# An antibody against the fibronectin type-III domain of Contactin-6

A tryptophan lay exposed on a β-strand of this fibronectin type-III domain from mouse Contactin-6, among hydrophobic neighbours and loops bearing acidic residues and prolines. An antibody Fv aimed at that surface was varied one substitution at a time, each mutant being made from the best design so far, called the template. The structures and binding effects described here were all computed, and none was measured.

Target sequence: APRGTSVQSFSASEMEVSWNAIAWNRNTGRVLGYEVLYWTDNSKESMIGKIRVSGNVTTKNITGLRANTIYFASVRAYNTAGTGPSSLPVNVTTKKS

Starting antibody: VH: QVQLQESGPGLVKPSETLSLTCTVSGFTSDLDWDHWVRQAPGKGLEWLGVIDKYGYADYNTPFTSRLTISVDTSKNQFSLKLSSVTAADTAVYYCARLSRTTIPHWGQGTLVTVSS VL: EIVLTQSPDFQSVTPKEKVTITCRASQSVGISVHWYQQKPDQSPKLLIKHASLSASGIPSRFSGSGSGTDFTLTINSLEAEDAATYYCQQTHSLPWTFGQGTKLEIK

The predicted pose of the binder on its target:
Amino acid sequence: APRGTSVQSFSASEMEVSWNAIAWNRNTGRVLGYEVLYWTDNSKESMIGKIRVSGNVTTKNITGLRANTIYFASVRAYNTAGTGPSSLPVNVTTKKS
Amino acid sequence: QVQLQESGPGLVKPSETLSLTCTVSGFTSDLDWDHWVRQAPGKGLEWLGVIDKYGYADYNTPFTSRLTISVDTSKNQFSLKLSSVTAADTAVYYCARLSRTTIPHWGQGTLVTVSS
Amino acid sequence: EIVLTQSPDFQSVTPKEKVTITCRASQSVGISVHWYQQKPDQSPKLLIKHASLSASGIPSRFSGSGSGTDFTLTINSLEAEDAATYYCQQTHSLPWTFGQGTKLEIK
Repeated sequence: APRGTSVQSFSASEMEVSWNAIAWNRNTGRVLGYEVLYWTDNSKESMIGKIRVSGNVTTKNITGLRANTIYFASVRAYNTAGTGPSSLPVNVTTKKS
Repeated sequence: QVQLQESGPGLVKPSETLSLTCTVSGFTSDLDWDHWVRQAPGKGLEWLGVIDKYGYADYNTPFTSRLTISVDTSKNQFSLKLSSVTAADTAVYYCARLSRTTIPHWGQGTLVTVSS
Repeated sequence: EIVLTQSPDFQSVTPKEKVTITCRASQSVGISVHWYQQKPDQSPKLLIKHASLSASGIPSRFSGSGSGTDFTLTINSLEAEDAATYYCQQTHSLPWTFGQGTKLEIK
């Protein structure tokens, strides 16, 4: 799992998720990119947001969020074989609109 | 809806290894993290460590040399082994699952007494 | 390690009165503080999550507030069944830590 995951929000509709790149090792192989997962409290699994970014990216600004809402985020690496372990969730509350 | 149940010996001799298993009803997803917490008699709660379904574990610092947490997904179980126990390790041990909601579901707890 | 200090350690309270319990963190934990109720021989029961959100099925007399380092659990109109020990917990950073507990007794 990516280490150092954090999140912050400066608006009513956005949050920025950041993480540290996974160091290469022989057991993980080549990392193609990262998948950012996000959700609200009590979200159904089918309602979990998922956004992929390339492996040279360690931040993602997520838009279209509800105001004054607690969002959780987690990040996982992926390669051609699938996804790796997800980071422990971090959270932030979007601003009031 | 998810239920957790601790099992294992209630009495362990000093210097031996305390071994507990938590059986979880239901599926373990990529967003489930399983924890061990303990509470000495008359004392507060102490977090011991966490494991995911892939076997990646993290431990509270005082326990890194003595504590091993493991998982067996085929049995829906995760386990705790605490070596070289003393009377200070007497406690009620709880397992807990934290899902994507970051709210743990707790087991009922099991008392383990370390005594000769 | 982030230390959580609760106040008071003990309180004896008349039914129907308001009770306030505080939790102070040694460094900022944002809103990642949770409150639990624990009765003898039972596992902890979640009351308040993320500083201020009520857990499912929790009576409305329980409320929480705070952010950063100072957090409060409030019980409006205490009931006899609320006699228990209350703990705060932070999940901002590992290791996760708990406050030392506040025992409430009913007069």

Antibody residues are marked VH or VL, and numbering is sequential along each chain.

## The light-chain loops

VL W96→Y, in CDR-L3, was predicted to bind more tightly than the start and became the template. The tryptophan had no lasting contact with the target, whereas tyrosine grazed target L88. The smaller ring may have fitted better, though so faint a contact explained little.

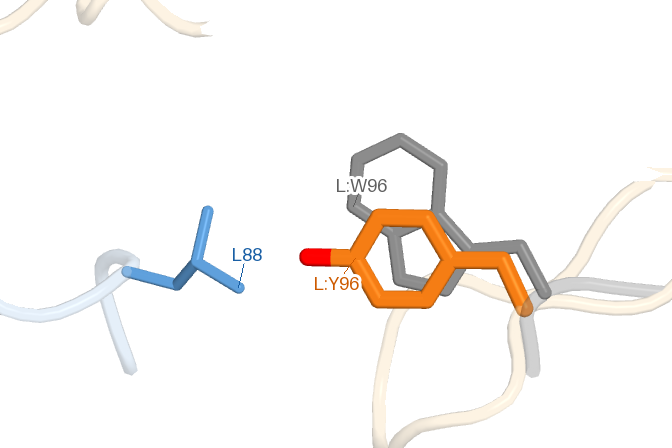
VL W96→Y beside target L88, with the old side chain in gray, the new one in orange and the target in blue. The close-ups each come from a single predicted structure, whose polar contacts are dashed; only those that persist from model to model count as bonds in the text.

VL Y96→L was far inferior by the score, so tyrosine stayed. The light touch on target L88 gave way to a complex that could not be modelled reliably. Since both aromatic residues fared better than leucine, a ring here may have supported the surrounding loops.

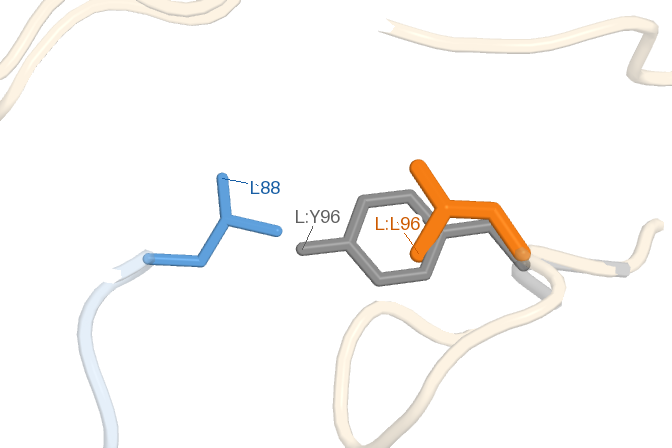
VL Y96→L, superimposed on the template's pose, with target L88.

In CDR-L1, VL S32→H was expected to hurt badly and was dropped. Serine had made a hydrogen bond to target N91, while the histidine mutant had no trustworthy placement. The ring may have needed more room than the site offered.

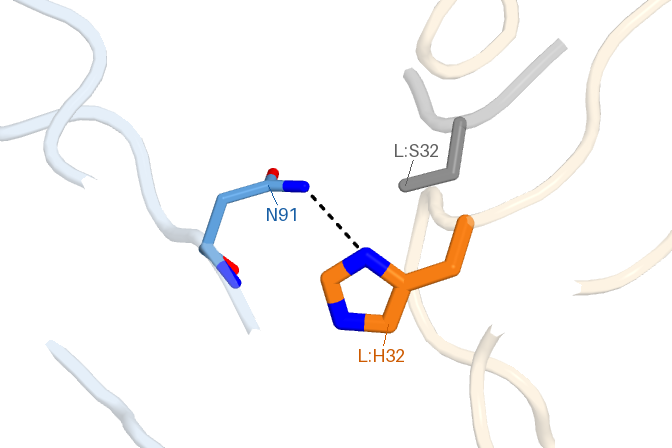
VL S32→H next to target N91.

## The heavy-chain loops

VH Y54→H, in CDR-H2, left predicted binding about the same, and the template kept its tyrosine. That residue had rested against target G84 and P85, and histidine still met P85. Aromatic rings often stack well on proline, which may be why either served.

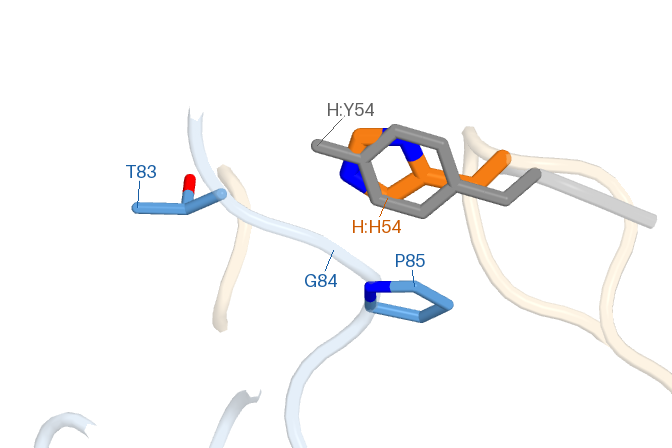
VH Y54→H with target T83, G84 and P85.

In CDR-H3, VH R100→N made the antibody much less likely to bind, by the model, and was discarded. Arginine had lain against target W39 and I48, hydrogen-bonded to the backbone of S43 and formed a salt bridge with E45. Asparagine preserved only a hydrogen bond from its own backbone to target W39. New contacts of VH L31 with target I48 and VL L53 with target I70 did not make up the difference.

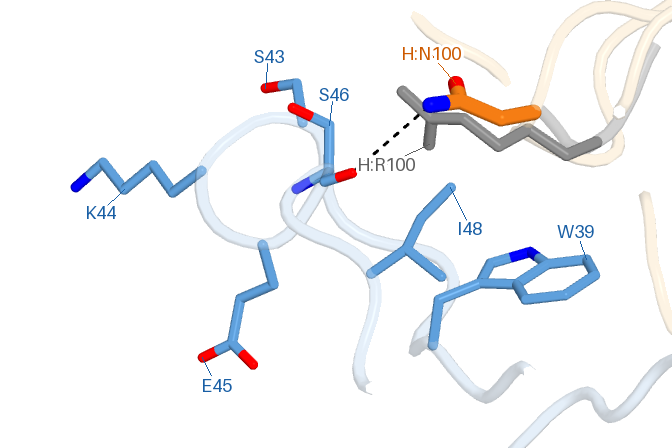
VH R100→N among target W39, S43, K44, E45, S46 and I48.

VH R100→S was predicted to bind more weakly, so arginine remained. Serine held none of arginine's contacts, although VH L31 gained one with target I48, VH T101 met target W39, and VL K49 hydrogen-bonded to target N42. These may have softened the loss, but the contacts did not clearly explain why serine cost less than asparagine.

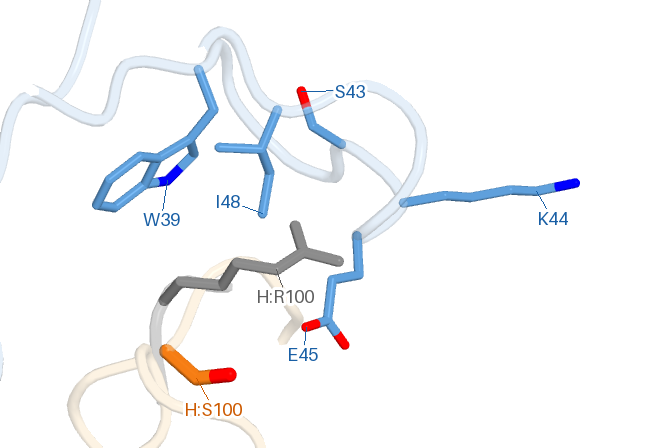
VH R100→S with target W39, S43, K44, E45 and I48.

## Around target L88

VL L94→I, in CDR-L3, was level with the template by the score and was not adopted. Leucine had nestled against target L88, which isoleucine only brushed, while VH T102 picked up a contact with target F72. Either hydrophobic shape seemed acceptable.

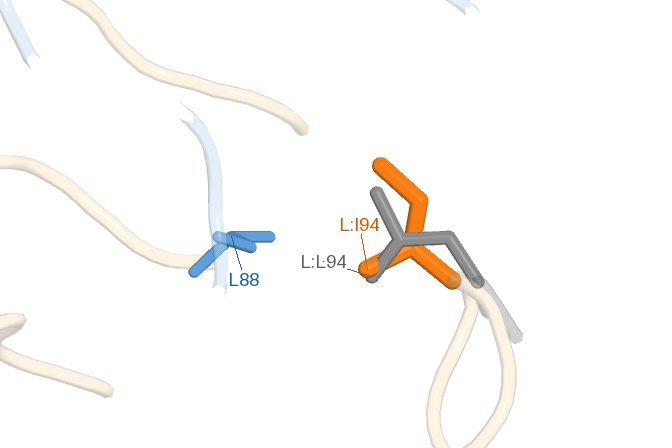
VL L94→I beside target L88.

VH L98→Q, in CDR-H3, was expected to help and joined VL Y96 in the template. Leucine had made no consistent contact, but glutamine just reached target L88 and P89. Elsewhere, VH T101 settled against target W39 and P89, and VL L53 against target D41. The benefit may therefore have come from better seating of other residues as much as from glutamine's own contacts.

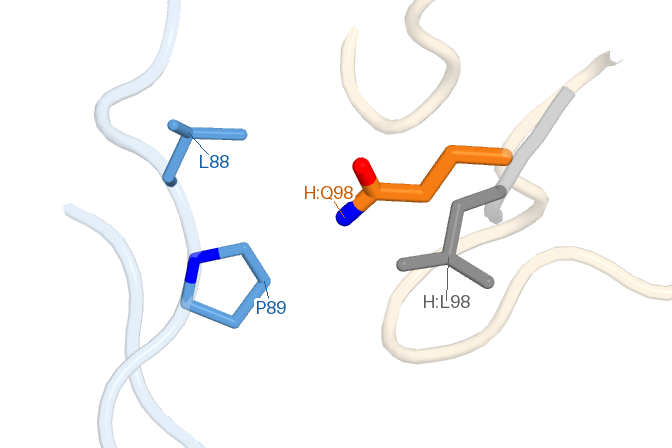
VH L98→Q with target L88 and P89.

## CDR-H3 and target W39

Predicted binding was far weaker with VH R100→P, which was set aside. Arginine had engaged target W39, I48, S43 and E45, but the proline mutant could not be placed with confidence. Proline lacks both reach and charge, and its rigid backbone may also have distorted the loop.

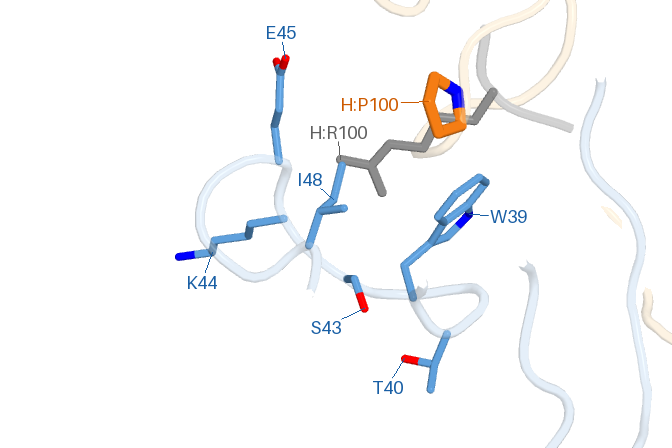
VH R100→P with target W39, T40, S43, K44, E45 and I48.

VH R100→Y was greatly inferior by the score, leaving the template unchanged. Tyrosine still covered target W39 and I48, but it lost the hydrogen bond to S43 and the salt bridge with E45. Hydrophobic contact alone was apparently insufficient, suggesting that arginine's charged tip mattered.

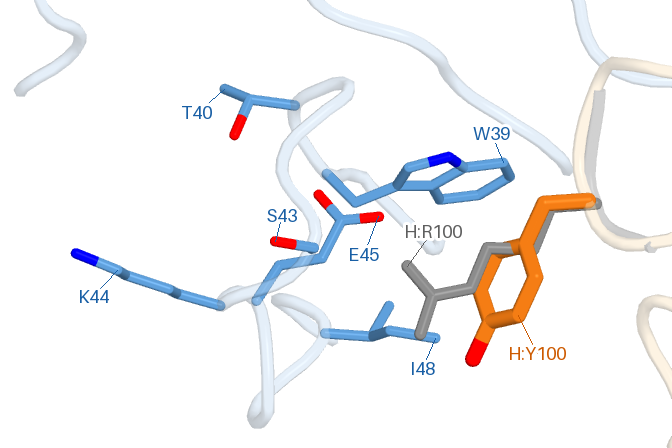
VH R100→Y among target W39, T40, S43, K44, E45 and I48.

## Near the ends of the target chain

With VH Y56→E in CDR-H2, the antibody was more likely to bind, by the model, and this mutant became the template. Tyrosine had leaned on target P85. Glutamate instead lay against target A1 and hydrogen-bonded to its backbone. An acid plausibly suited this corner, which held the chain's amino terminus and target R3. Because A1 began the isolated domain, that contact might differ in the full protein.

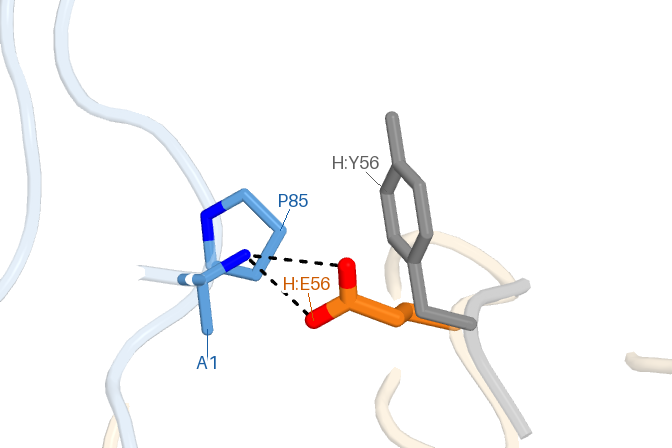
VH Y56→E with target A1 and P85.

VL S32→L was predicted to bind much more weakly and was not kept. Leucine touched target N91 but could not reproduce serine's hydrogen bond. A new contact between VH E56 and target P85, and a hydrogen bond between VL H50 and target D41, did not compensate. Together with the histidine result, this pointed to a need for a small polar side chain.

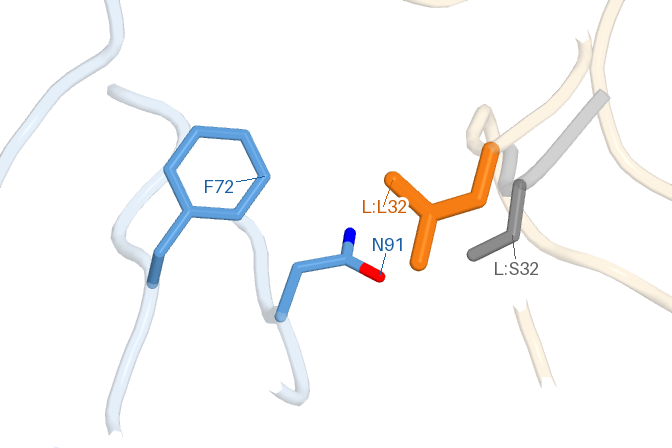
VL S32→L beside target F72 and N91.

## CDR-H1 and CDR-H3

VH W33→Y, in CDR-H1, was expected to hurt, so tryptophan stayed. Its double ring had spread across target S86, S87, L88 and P89. Tyrosine hydrogen-bonded to the backbone of target S86 and S87 but packed only against L88. The added hydrogen bonds seemed a poor trade for broad surface contact.

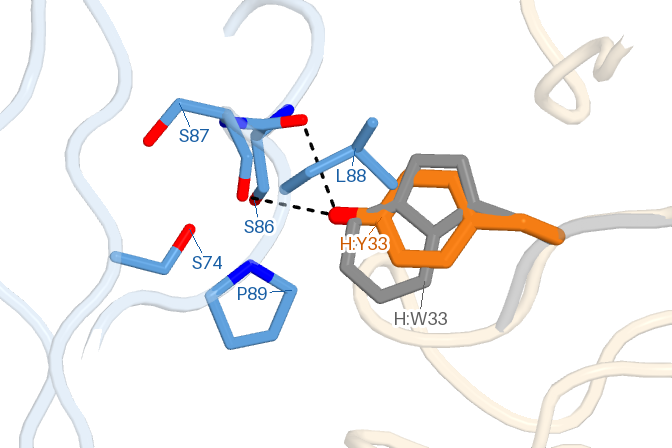
VH W33→Y with target S74, S86, S87, L88 and P89.

By the model, VH W33→S was far less likely to bind, and it too was dropped. Serine made no stable contact with the target loop that tryptophan had covered. VH D30 also lost its backbone hydrogen bond to target S86, though VH E56 gained contact with target P85. The penalty grew as the side chain shrank, consistent with a need for a wide, flat ring.

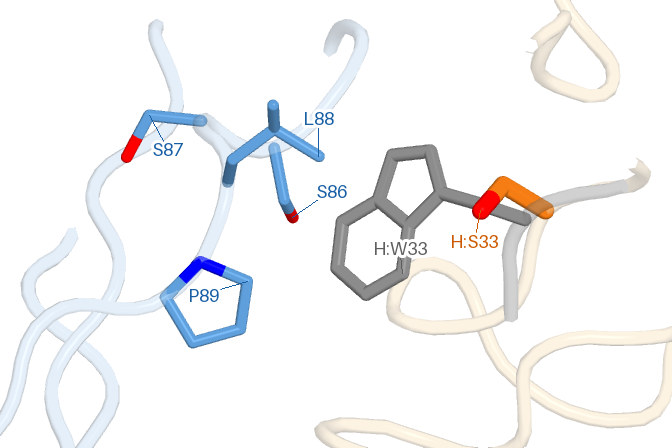
VH W33→S beside target S86, S87, L88 and P89.

VH R100→G was far inferior by the score, and the template stood. In place of arginine's contacts with target W39, I48, S43 and E45, glycine merely skimmed P89. VH E56 also shifted its packing from target A1 to P85. Removing the side chain probably cost an anchor and may have loosened the loop.

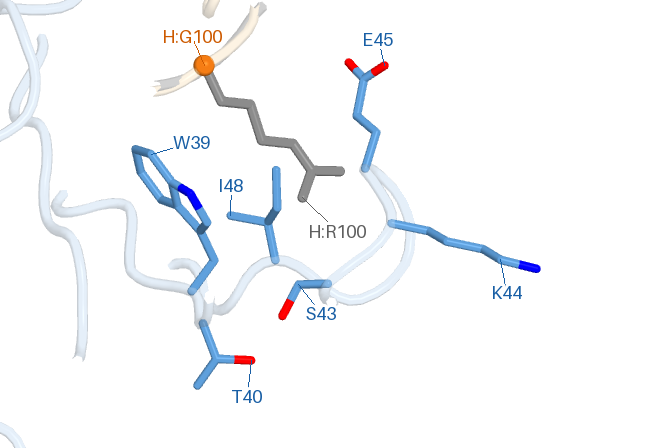
VH R100→G with target W39, T40, S43, K44, E45 and I48.

## The whole interface

The best design combined VL W96→Y, VH L98→Q and VH Y56→E, and was predicted to bind far more tightly than the start, with a confidently modelled interface.

Final antibody: VH: QVQLQESGPGLVKPSETLSLTCTVSGFTSDLDWDHWVRQAPGKGLEWLGVIDKYGEADYNTPFTSRLTISVDTSKNQFSLKLSSVTAADTAVYYCARQSRTTIPHWGQGTLVTVSS VL: EIVLTQSPDFQSVTPKEKVTITCRASQSVGISVHWYQQKPDQSPKLLIKHASLSASGIPSRFSGSGSGTDFTLTINSLEAEDAATYYCQQTHSLPYTFGQGTKLEIK

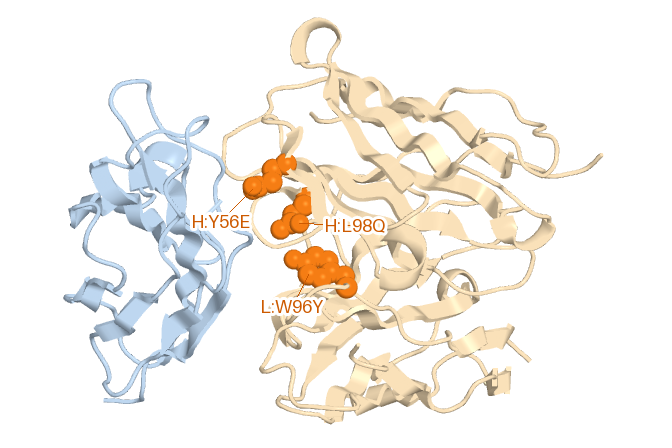
The final complex, with the target in pale blue, the antibody in pale orange and the side chains that differ from the start as orange spheres.

The predictions favored a binder built on three positions. VH 100 called for arginine, to lie along target W39 and I48 while reaching S43 and E45. VH 33 called for tryptophan, to cover the target loop from S86 to P89. VL 32 did best with a small serine that hydrogen-bonded to target N91.

Around these, the model preferred tyrosine at VL 96 and glutamine at VH 98, both near target L88, and glutamate at VH 56 by the target's amino terminus. Salt bridges also linked VH D30 to target R76, VH D58 to target R3 and VL K49 to target D41, although no mutant tested them. Histidine at VH 54 and isoleucine at VL 94 were tolerated. The substitutions to avoid, on these predictions, were those that replaced VH R100, shrank VH W33, added bulk at VL 32 or removed the aromatic ring at VL 96.